# Reading One Patch of an Archaeal Protein: A Nanobody Design Story

Let's begin with a single glutamate. It sits on an exposed strand of the target, and several residues from one binder loop gather around it. The target is a dinitrogenase iron-molybdenum cofactor biosynthesis domain-containing protein from the TACK group of archaea, and the binder is a nanobody. These are the two chains we started with.

Target sequence: MHKYPVSMNSFAMKIVVPLGDNNGLESTLSDHFGRSPYYAVVEVIDDKIESVDVVENPREQGLRPGEYCLRVNARYVIIKGDGGIGVKALSLFRENGVEVLRVDASTLKEAVQKFLRKEYEYFEGEGCRGVHQPSGPFYG

Starting nanobody sequence: QVQLQESGGGLVQAGGSLRLSCAASGNSIIIANIGWYRQAPGKEREFVAAIDFFDSTKYADSVKGRFTISRDNAKNTVYLQMNSLKPEDTAVYYCASRSRRYWGQGTQVTVSS

Modelled complex:
């Protein structure tokens, strides 16, 4: 199962982290994936940070944040531990092999540190749906 | 696109000090892992110092105790404080990402005897 050595470019990946503000590594994490004013696009090569690019929510350019994550070829999306993600974005990610992680962190720096240390949980739910979500197919 | 820019080079007497800065262009790029390298005329580029995302540092033996690398996250800037400069430190100094895919244009440091 484990593959033997390949070129370093085979292990490059991108992670997207929704942000509540743009204050460099001290930027706060957003409470909601789709309504974040900013997103950090983090490039990781061989388990080390190569670059971090903070962009404004692409909705003002007519692009949904979930679609943007696919365009940058994100492998992971990090949400803070009590943050939300909508059913549509979550479905899009699952259909396209994007993993959603929960990280108990307040800042971008903390979230990336915990990601590199494997201190996260995979998001396993159905996405944000209250007990009164009338359009969803899975009411309890 | 990541673009790095060095500043702070110049001419200094032996025994003097300089502080180099490495900043990314614009406000969208965050400097997480940065190394400093230098190249004297006719020589190969050599490693000087590095700081990683966790603020762990490494130094070449030739600069240990004289140079200090640090990061200011609020300013998104990495610094190389160079003390007790010697003529042998004369070189163009470059900052680069850890993978060395992204380089600055370099800043000249000249140490006169």
């Amino acid at each position: 199962m484990h593959k033997y050595p390949v070129s370093m470019n085979s292990f490059a990946m991108k992670i997207v982290v929704p942000l509540g503000d743009n204050n460099g590594l001290e930027s706060t994490l957003s409470d909601h994936f789709g309504r974040s004013p900013y997103y950090a696009v983090v490039e990781v090569i061989d388990d080390k940070i190569e670059s971090v690019d903070v962009v404004e929510n692409p909705r003002e350019q007519g692009l949904r944040p979930g679609e943007y994550c696919l365009r940058v070829n994100a492998r992971y999306v990090i949400i803070k531990g009590d943050g939300g993600i909508g059913v549509k974005a979550l479905s899009l990610f699952r259909e396209n092999g994007v993993e959603v992680l929960r990280v108990d962190a307040s800042t971008l720096k903390e979230a990336v540190q915990k990601f590199l240390r494997k201190e996260y949980e995979y998001f396993e739910g159905e996405g944000c749906r209250g007990v009164h979500q009338p359009s969803g197919p899975f009411y309890g | 696109q990541v673009q790095l820019q060095e500043s702070g080079g110049g001419l200094v007497q032996a025994g003097g000090s300089l502080r180099l800065s490495c900043a990314a262009s614009g406000n969208s790029i965050i400097i997480a892992n940065i190394g400093w390298y230098r190249q004297a005329p006719g020589k190969e580029r050599e490693f000087v110092a590095a700081i990683d995302f966790f603020d762990s540092t490494k130094y070449a033996d030739s600069v240990k105790g004289r140079f200090t690398i640090s990061r200011d996250n609020a300013k998104n800037t990495v610094y190389l404080q160079m003390n007790s400069l010697k003529p042998e430190d004369t070189a163009v100094y470059y900052c680069a990402s850890r993978s060395r895919r992204y380089w600055g244009q370099g800043t000249q440091v000249t140490v006169s005897s």

Residues are numbered sequentially along each chain as shown. Nothing here was measured at the bench: the structures are computed, and each effect was called from how a structure prediction model rated the interface.

The glutamate is target Glu50. In the starting model, binder Ser97 and Ser99, both in CDR3, hydrogen-bonded to it, and Tyr102 packed against it. Nearby, binder Arg101 formed a salt bridge with target Glu43. CDR1 ran along the target strand from Ile49 to Val54, while CDR2 reached a helix carrying Lys109 and Gln113. Each round tested one or two edits on the best design so far, which I'll call the baseline. Before I give each result, try to guess it.

## Round 1: p.Tyr102Ala

The first edit was p.Tyr102Ala, in CDR3. Predicted affinity stayed about level, so the baseline was kept. Tyr102 had packed on target Glu50. Alanine has no ring to offer there, and the model gave no reliable placement for it. The likely reading is that this aromatic contact contributed little that its neighbors could not cover.

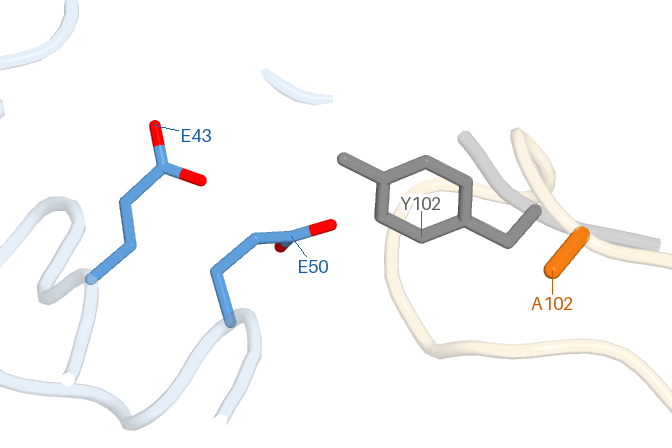
Close-up of p.Tyr102Ala, with the old side chain in gray, the new one in orange, and target residues Glu43 and Glu50 in blue. Here and below, any dashes link polar atoms that lie close in one sampled model; the text goes by what most predictions agree on, which may be fewer bonds.

## Round 2: p.Asn33Ile

Next came p.Asn33Ile, in CDR1. The modelled interface deteriorated, and the baseline stood. The Asn33 side chain had hydrogen-bonded to the backbone of target Ile49. Isoleucine's side chain cannot form a hydrogen bond, which probably explains the loss, although its own position was not reliably modelled.

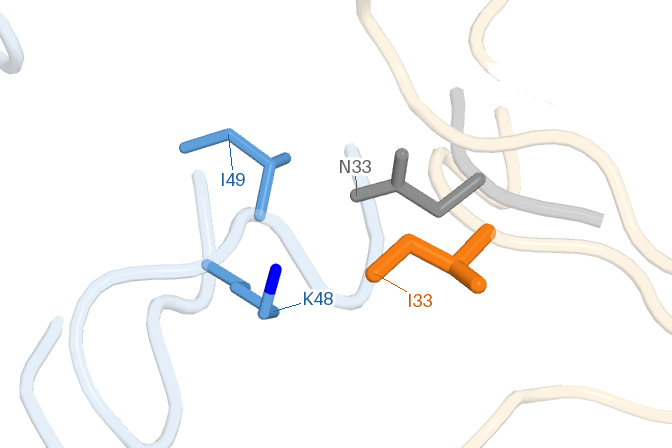
Close-up of p.Asn33Ile, with target residues Lys48 and Ile49.

## Round 3: p.Ser28Gly

The edit here was p.Ser28Gly, at the start of CDR1. It was expected neither to help nor to hurt, and the baseline did not change. Ser28 had hydrogen-bonded to target Asp53 and shared a backbone-to-backbone hydrogen bond with Val54. Glycine lacks the hydroxyl, so the side-chain bond had to go. That bond was apparently dispensable, though with no dependable pose for glycine we can't say what became of the backbone one.

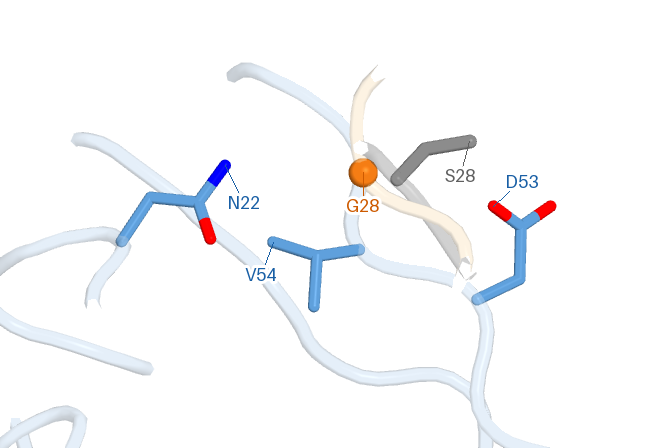
Close-up of p.Ser28Gly, with target residues Asn22, Asp53 and Val54.

## Round 4: p.Phe53Tyr

In CDR2, the edit was p.Phe53Tyr. Predicted affinity was essentially unchanged, and we kept the baseline. Phe53 had packed on target Leu25, Ile49, Lys109 and Val112, a mostly greasy pocket. Tyrosine keeps the aromatic ring and adds a hydroxyl, so similar packing may have remained possible. The model did not place the new side chain firmly enough to confirm it.

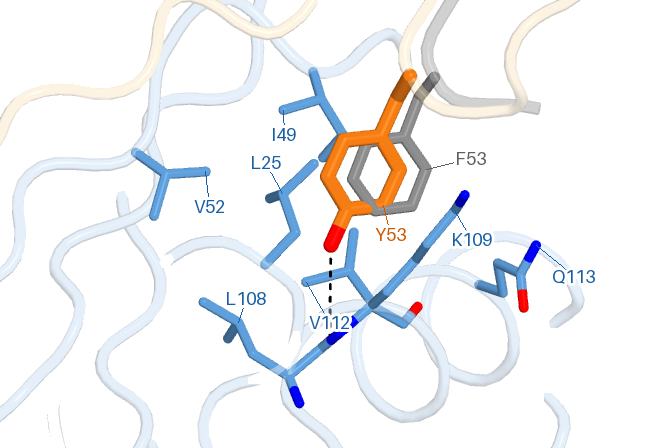
Close-up of p.Phe53Tyr, with target residues including Leu25, Ile49, Lys109 and Val112.

## Round 5: p.Ile29Arg + p.Arg101Lys

This round paired p.Ile29Arg in CDR1 with p.Arg101Lys in CDR3. Together they made no clear difference to the modelled interface, and neither was carried forward. Ile29 had packed on target Asp53; arginine still did, and added a salt bridge. At 101, lysine kept the salt bridge with target Glu43 but lost the packing on Ile45, which binder Ser99 picked up. Tyr102 also gained a hydrogen bond to Glu43. Both new side chains carry the positive charge that suits their acidic partners, but the pair can't tell us whether one edit offset the other.

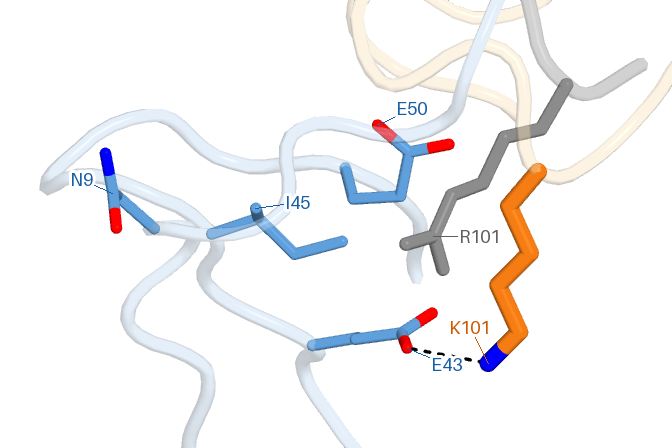
Close-up of p.Arg101Lys, with target residues Asn9, Glu43, Ile45 and Glu50.

## Round 6: p.Ser28Lys

Back at position 28, the edit was p.Ser28Lys. Predicted affinity again held steady, and the baseline remained. On paper, a positive lysine near target Asp53 looks attractive. Yet the model showed no trustworthy contact for it, so there was no sign that an opposite charge at this edge replaced serine's hydrogen bond with anything better.

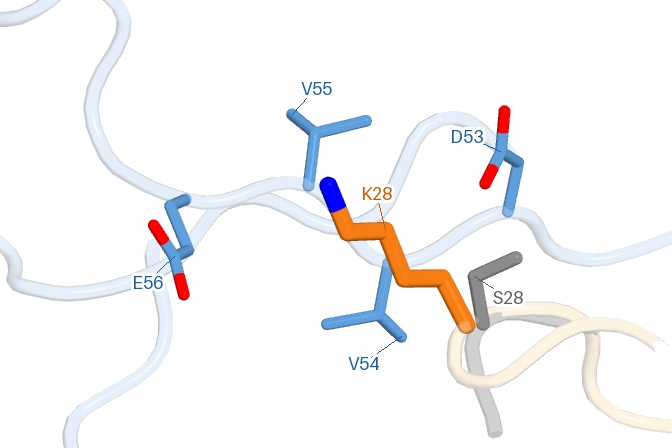
Close-up of p.Ser28Lys, with target residues Asp53, Val54, Val55 and Glu56.

## Round 7: p.Asp55Gly

The edit was p.Asp55Gly, in CDR2. It had little expected effect either way, and the baseline stayed put. Asp55 had formed a salt bridge with target Lys109. Glycine has no side chain and cannot form one, so that charge pair seems to have added little to the prediction. Glycine's own placement was uncertain.

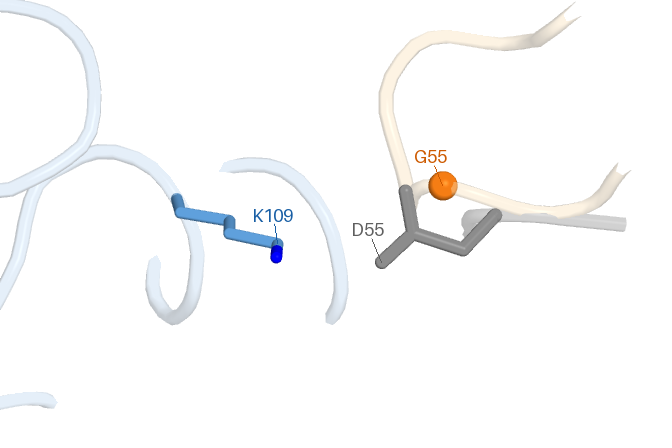
Close-up of p.Asp55Gly, with target residue Lys109.

## Round 8: p.Phe53Arg + p.Arg101His

Two edits were made together: p.Phe53Arg in CDR2 and p.Arg101His in CDR3. Predicted affinity fell, and the baseline was retained. The starting residues had supplied Phe53's packing around target Leu25, Ile49, Lys109 and Val112, and Arg101's salt bridge with Glu43 and packing on Ile45. Neither replacement had a reliable pose. An arginine at 53 would bring positive charge towards Lys109, a plausible source of trouble, but the round doesn't separate that from the change at 101.

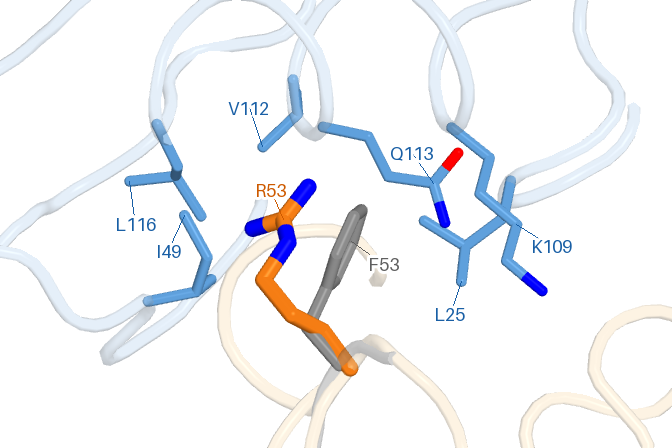
Close-up of p.Phe53Arg, the variant laid onto the earlier design's pose, with target residues including Leu25, Ile49, Lys109 and Val112.

## Round 9: p.Asn33Thr + p.Phe53Arg

The same arginine returned with a different partner: p.Asn33Thr + p.Phe53Arg. The pair was expected to hurt, and the baseline survived. Asn33 had hydrogen-bonded to the backbone of target Ile49, while Phe53 had filled the greasy pocket beside it. Neither new residue was confidently placed. Arginine at 53 had now appeared in two unfavorable pairs, which makes a polar, charged side chain there suspect, but still not proven to be the cause.

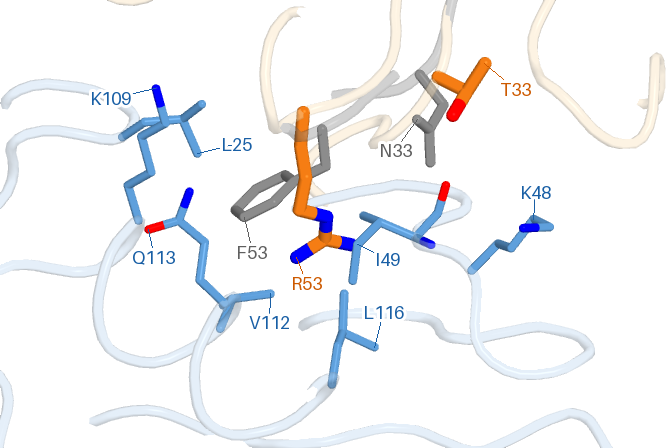
Close-up of p.Asn33Thr + p.Phe53Arg, the variant laid onto the earlier design's pose, with target residues including Lys48, Ile49 and Lys109.

## Round 10: p.Arg98Pro

In CDR3, the edit was p.Arg98Pro. The modelled interface improved, and proline became part of the new baseline. Arg98 had packed on target Lys48, placing two positive side chains together. Proline is uncharged and packed on Glu50 instead. Relief from like-charge repulsion is a reasonable inference.

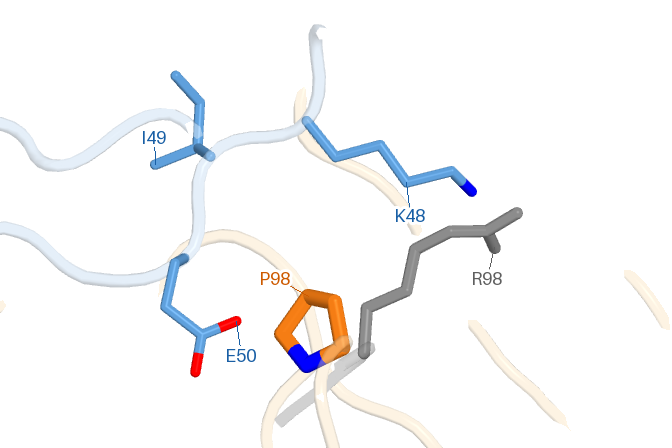
Close-up of p.Arg98Pro, with target residues Lys48, Ile49 and Glu50.

## Round 11: p.Ile30Asn

Working from that new baseline, the edit was p.Ile30Asn, in the middle of CDR1. Predicted affinity was lower, so isoleucine stayed. Ile30 had packed on target Gly24, Leu25, Val52 and Val54, and shared a backbone-to-backbone hydrogen bond with Val52. Asparagine kept only a slight contact with Val52, and binder Ile29 shifted to pack there too. A polar side chain is probably a poor match for such a greasy surface.

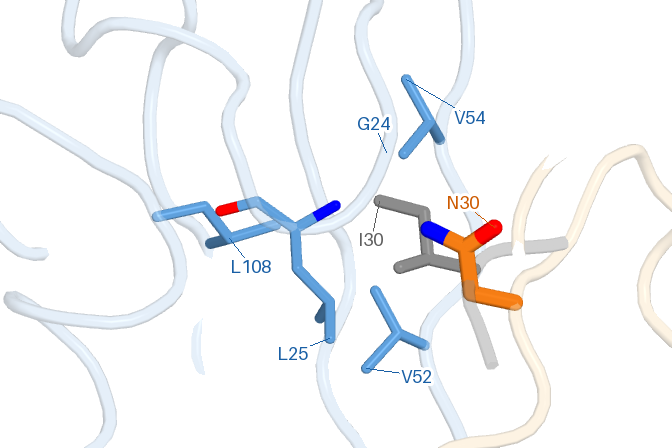
Close-up of p.Ile30Asn, with target residues Gly24, Leu25, Val52, Val54 and Leu108.

## Round 12: p.Ile30Val

At the same position, the edit was p.Ile30Val. This one left the prediction about where it had been, and the baseline carried on. Valine still packed on target Gly24, Leu25 and Val52 and kept the backbone bond to Val52, losing only Val54. Binder Ala32 also lost its contact with Ile49. Valine is smaller than isoleucine but just as nonpolar, which likely explains why it was tolerated.

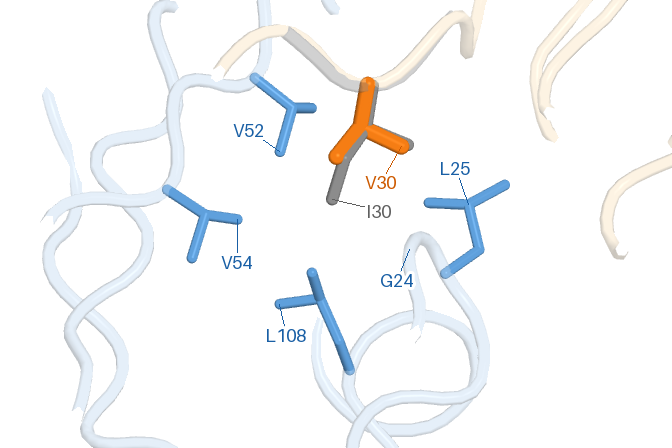
Close-up of p.Ile30Val, with target residues Gly24, Leu25, Val52, Val54 and Leu108.

## Round 13: p.Ala32Pro

Two positions along CDR1, the edit was p.Ala32Pro. Predicted affinity rose, and this proline joined the baseline. Ala32 had packed on target Ile49 alone; Pro32 packed on both Ile49 and Val52, and binder Ile31 gained a contact with Ser51. Against that, Ile30 lost Val54 and Pro98 lost Glu50. The larger nonpolar side chain probably covers this greasy stretch of strand better.

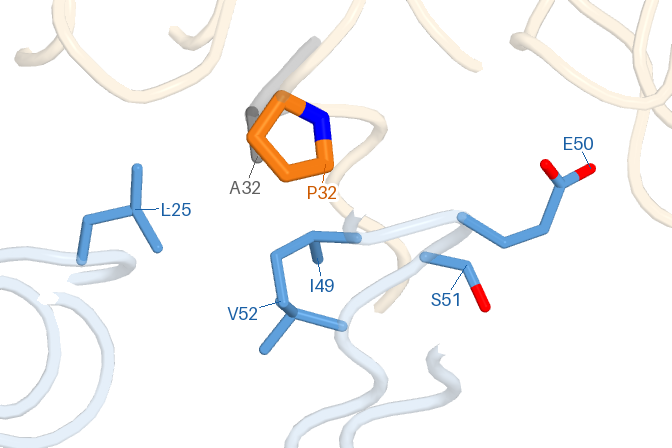
Close-up of p.Ala32Pro, with target residues Leu25, Ile49, Glu50, Ser51 and Val52.

## Round 14: p.Ser28Val + p.Phe53Leu

This pair was p.Ser28Val in CDR1 and p.Phe53Leu in CDR2. The modelled interface neither gained nor lost appreciably, and the baseline was unchanged. Valine gave up serine's hydrogen bond and made only a marginal contact with target Asp53. Leu53 dropped Ile49 and Lys109 but still packed on Leu25, Val112 and Gln113, with its backbone hydrogen-bonding to Gln113. Binder Pro32 and Asn73 also gained contacts with Leu25. Leucine's nonpolar character may have preserved enough of the pocket, though the two edits can't be untangled.

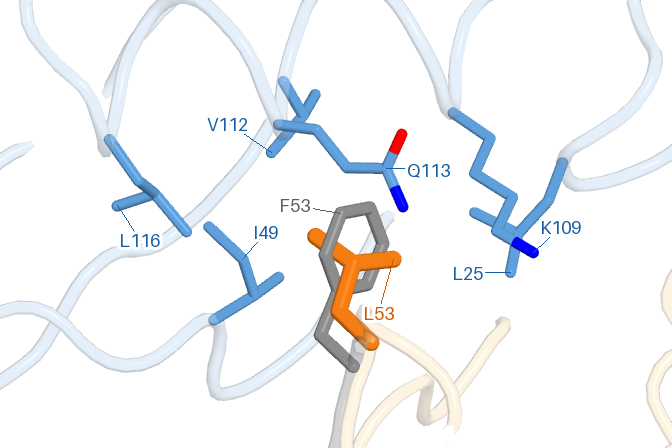
Close-up of p.Phe53Leu, with target residues including Leu25, Ile49, Lys109, Val112 and Gln113.

## Round 15: p.Phe54Leu + p.Ser99Gly

Here p.Phe54Leu in CDR2 was joined by p.Ser99Gly in CDR3. Predicted affinity rose by a large margin, and both edits entered the baseline. Phe54 had packed on target Gln113, Leu116 and Arg117; Leu54 packed on Lys109 and Gln113. Ser99 had used both side chain and backbone to hydrogen-bond to Glu50, and glycine kept the backbone bond. Arg100 added another backbone hydrogen bond to Glu50, while some packing by Ile30 and Phe53 disappeared. These mixed changes don't account for so large a gain, and the credit can't be divided between the edits.

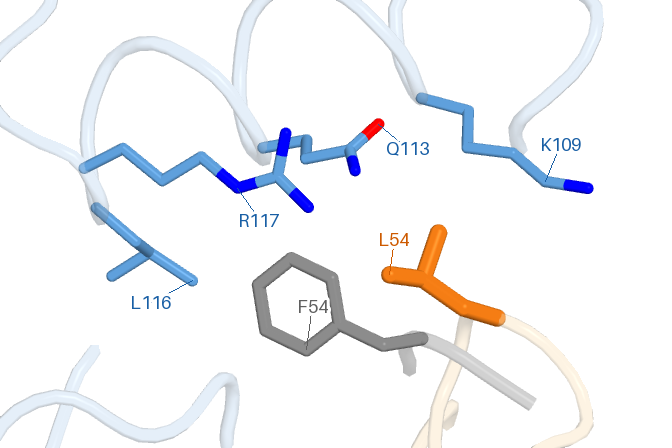
Close-up of p.Phe54Leu, with target residues Lys109, Gln113, Leu116 and Arg117.

## Round 16: p.Ile29Leu + p.Ser97Thr

The next pair was p.Ile29Leu in CDR1 and p.Ser97Thr in CDR3. It was expected to hurt, so the baseline held. That isn't obvious from the contacts. Leu29 kept target Asp53 and added Ser51; Thr97 kept its hydrogen bond to Glu50 and packed on it as well. The contacts give no reason for the drop, and the round doesn't show which edit was responsible.

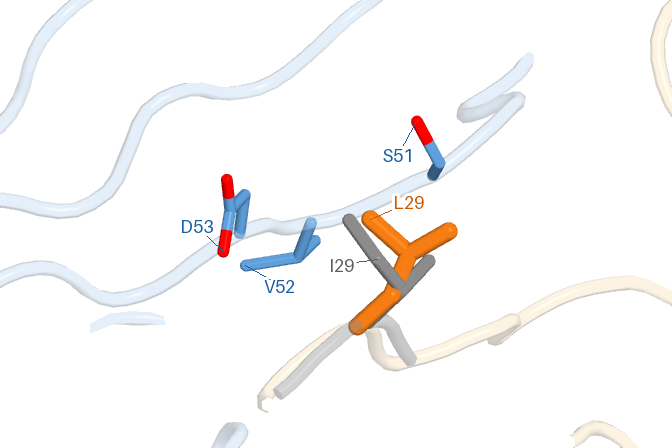
Close-up of p.Ile29Leu, with target residues Ser51, Val52 and Asp53.

## Round 17: p.Ser28Asn

Position 28 came up again with p.Ser28Asn. There was no meaningful shift in predicted affinity, and serine stayed in the baseline. Its hydrogen bond to target Asp53 gave way to faint contacts with Val52, Asp53 and Val54. Asparagine is polar too, but the edge of CDR1 again seemed indifferent to the exchange.

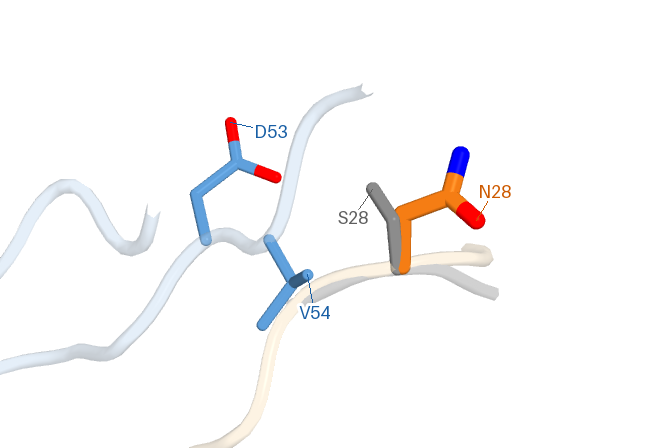
Close-up of p.Ser28Asn, with target residues Asp53 and Val54.

## Round 18: p.Ser97Glu

In CDR3, the edit was p.Ser97Glu. The modelled interface deteriorated severely, and the baseline was left intact. Ser97 had hydrogen-bonded to target Glu50. Glutamate would set a second negative charge close to that one, so repulsion is the likely reason. The model found no dependable pose for the new side chain.

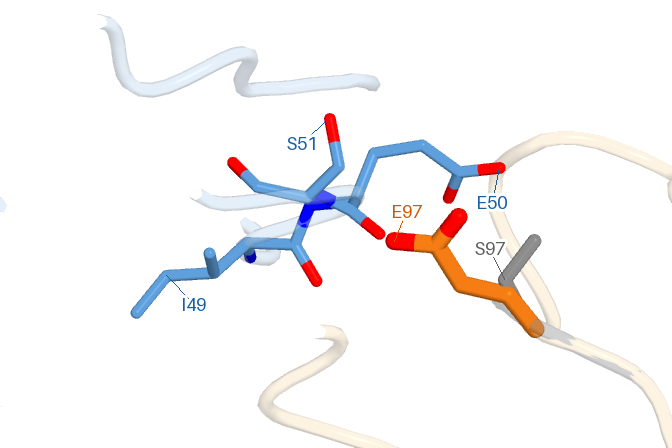
Close-up of p.Ser97Glu, the variant laid onto the earlier design's pose, with target residues Ile49, Glu50 and Ser51.

## What this target wants from a binder

The best design overall was the baseline set in Round 15. It carried p.Ala32Pro, p.Phe54Leu, p.Arg98Pro and p.Ser99Gly, and its predicted affinity was far higher than the starting design's.

Final nanobody sequence: QVQLQESGGGLVQAGGSLRLSCAASGNSIIIPNIGWYRQAPGKEREFVAAIDFLDSTKYADSVKGRFTISRDNAKNTVYLQMNSLKPEDTAVYYCASPGRRYWGQGTQVTVSS

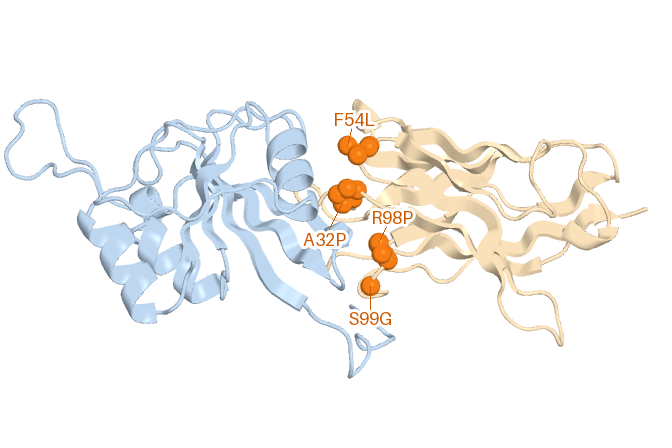
The whole final complex, with the target in pale blue, the binder in pale orange, and the side chains that differ from the start as orange spheres.

Along the target strand, the predictions favored nonpolar side chains in the middle of CDR1. Position 30 accepted isoleucine or valine but not asparagine, and position 32 did better with proline than alanine. Between them in importance sat Asn33, whose side chain hydrogen-bonds to the Ile49 backbone: isoleucine there was predicted to hurt, and threonine appeared only in a losing pair.

Around Glu50, the predictions favored a small hydrogen-bonding residue at 97, with serine the best seen. A negative charge there is the clearest thing to avoid. Threonine remains in doubt, since it was tested only alongside another edit. At 98, uncharged proline was preferred to arginine beside Lys48. Arg101 kept its salt bridge with Glu43 in the final model; lysine was tolerated in one pair, while histidine was part of a losing one.

Facing the helix, position 53 seems to want a nonpolar or aromatic side chain. Tyrosine was tolerated, as was leucine in a pair, whereas arginine featured in two losing pairs. Leucine at 54 and glycine at 99 are best kept together, because their large predicted gain was only ever seen jointly.

Some contacts mattered less than they looked. Single edits at 28, 55 and 102 removed hydrogen bonds, a salt bridge or aromatic packing with little predicted cost. So the predictions favor spending effort on the greasy strand, the Glu50 cluster and the helix-facing pocket. Whether any of these designs truly binds is still unknown.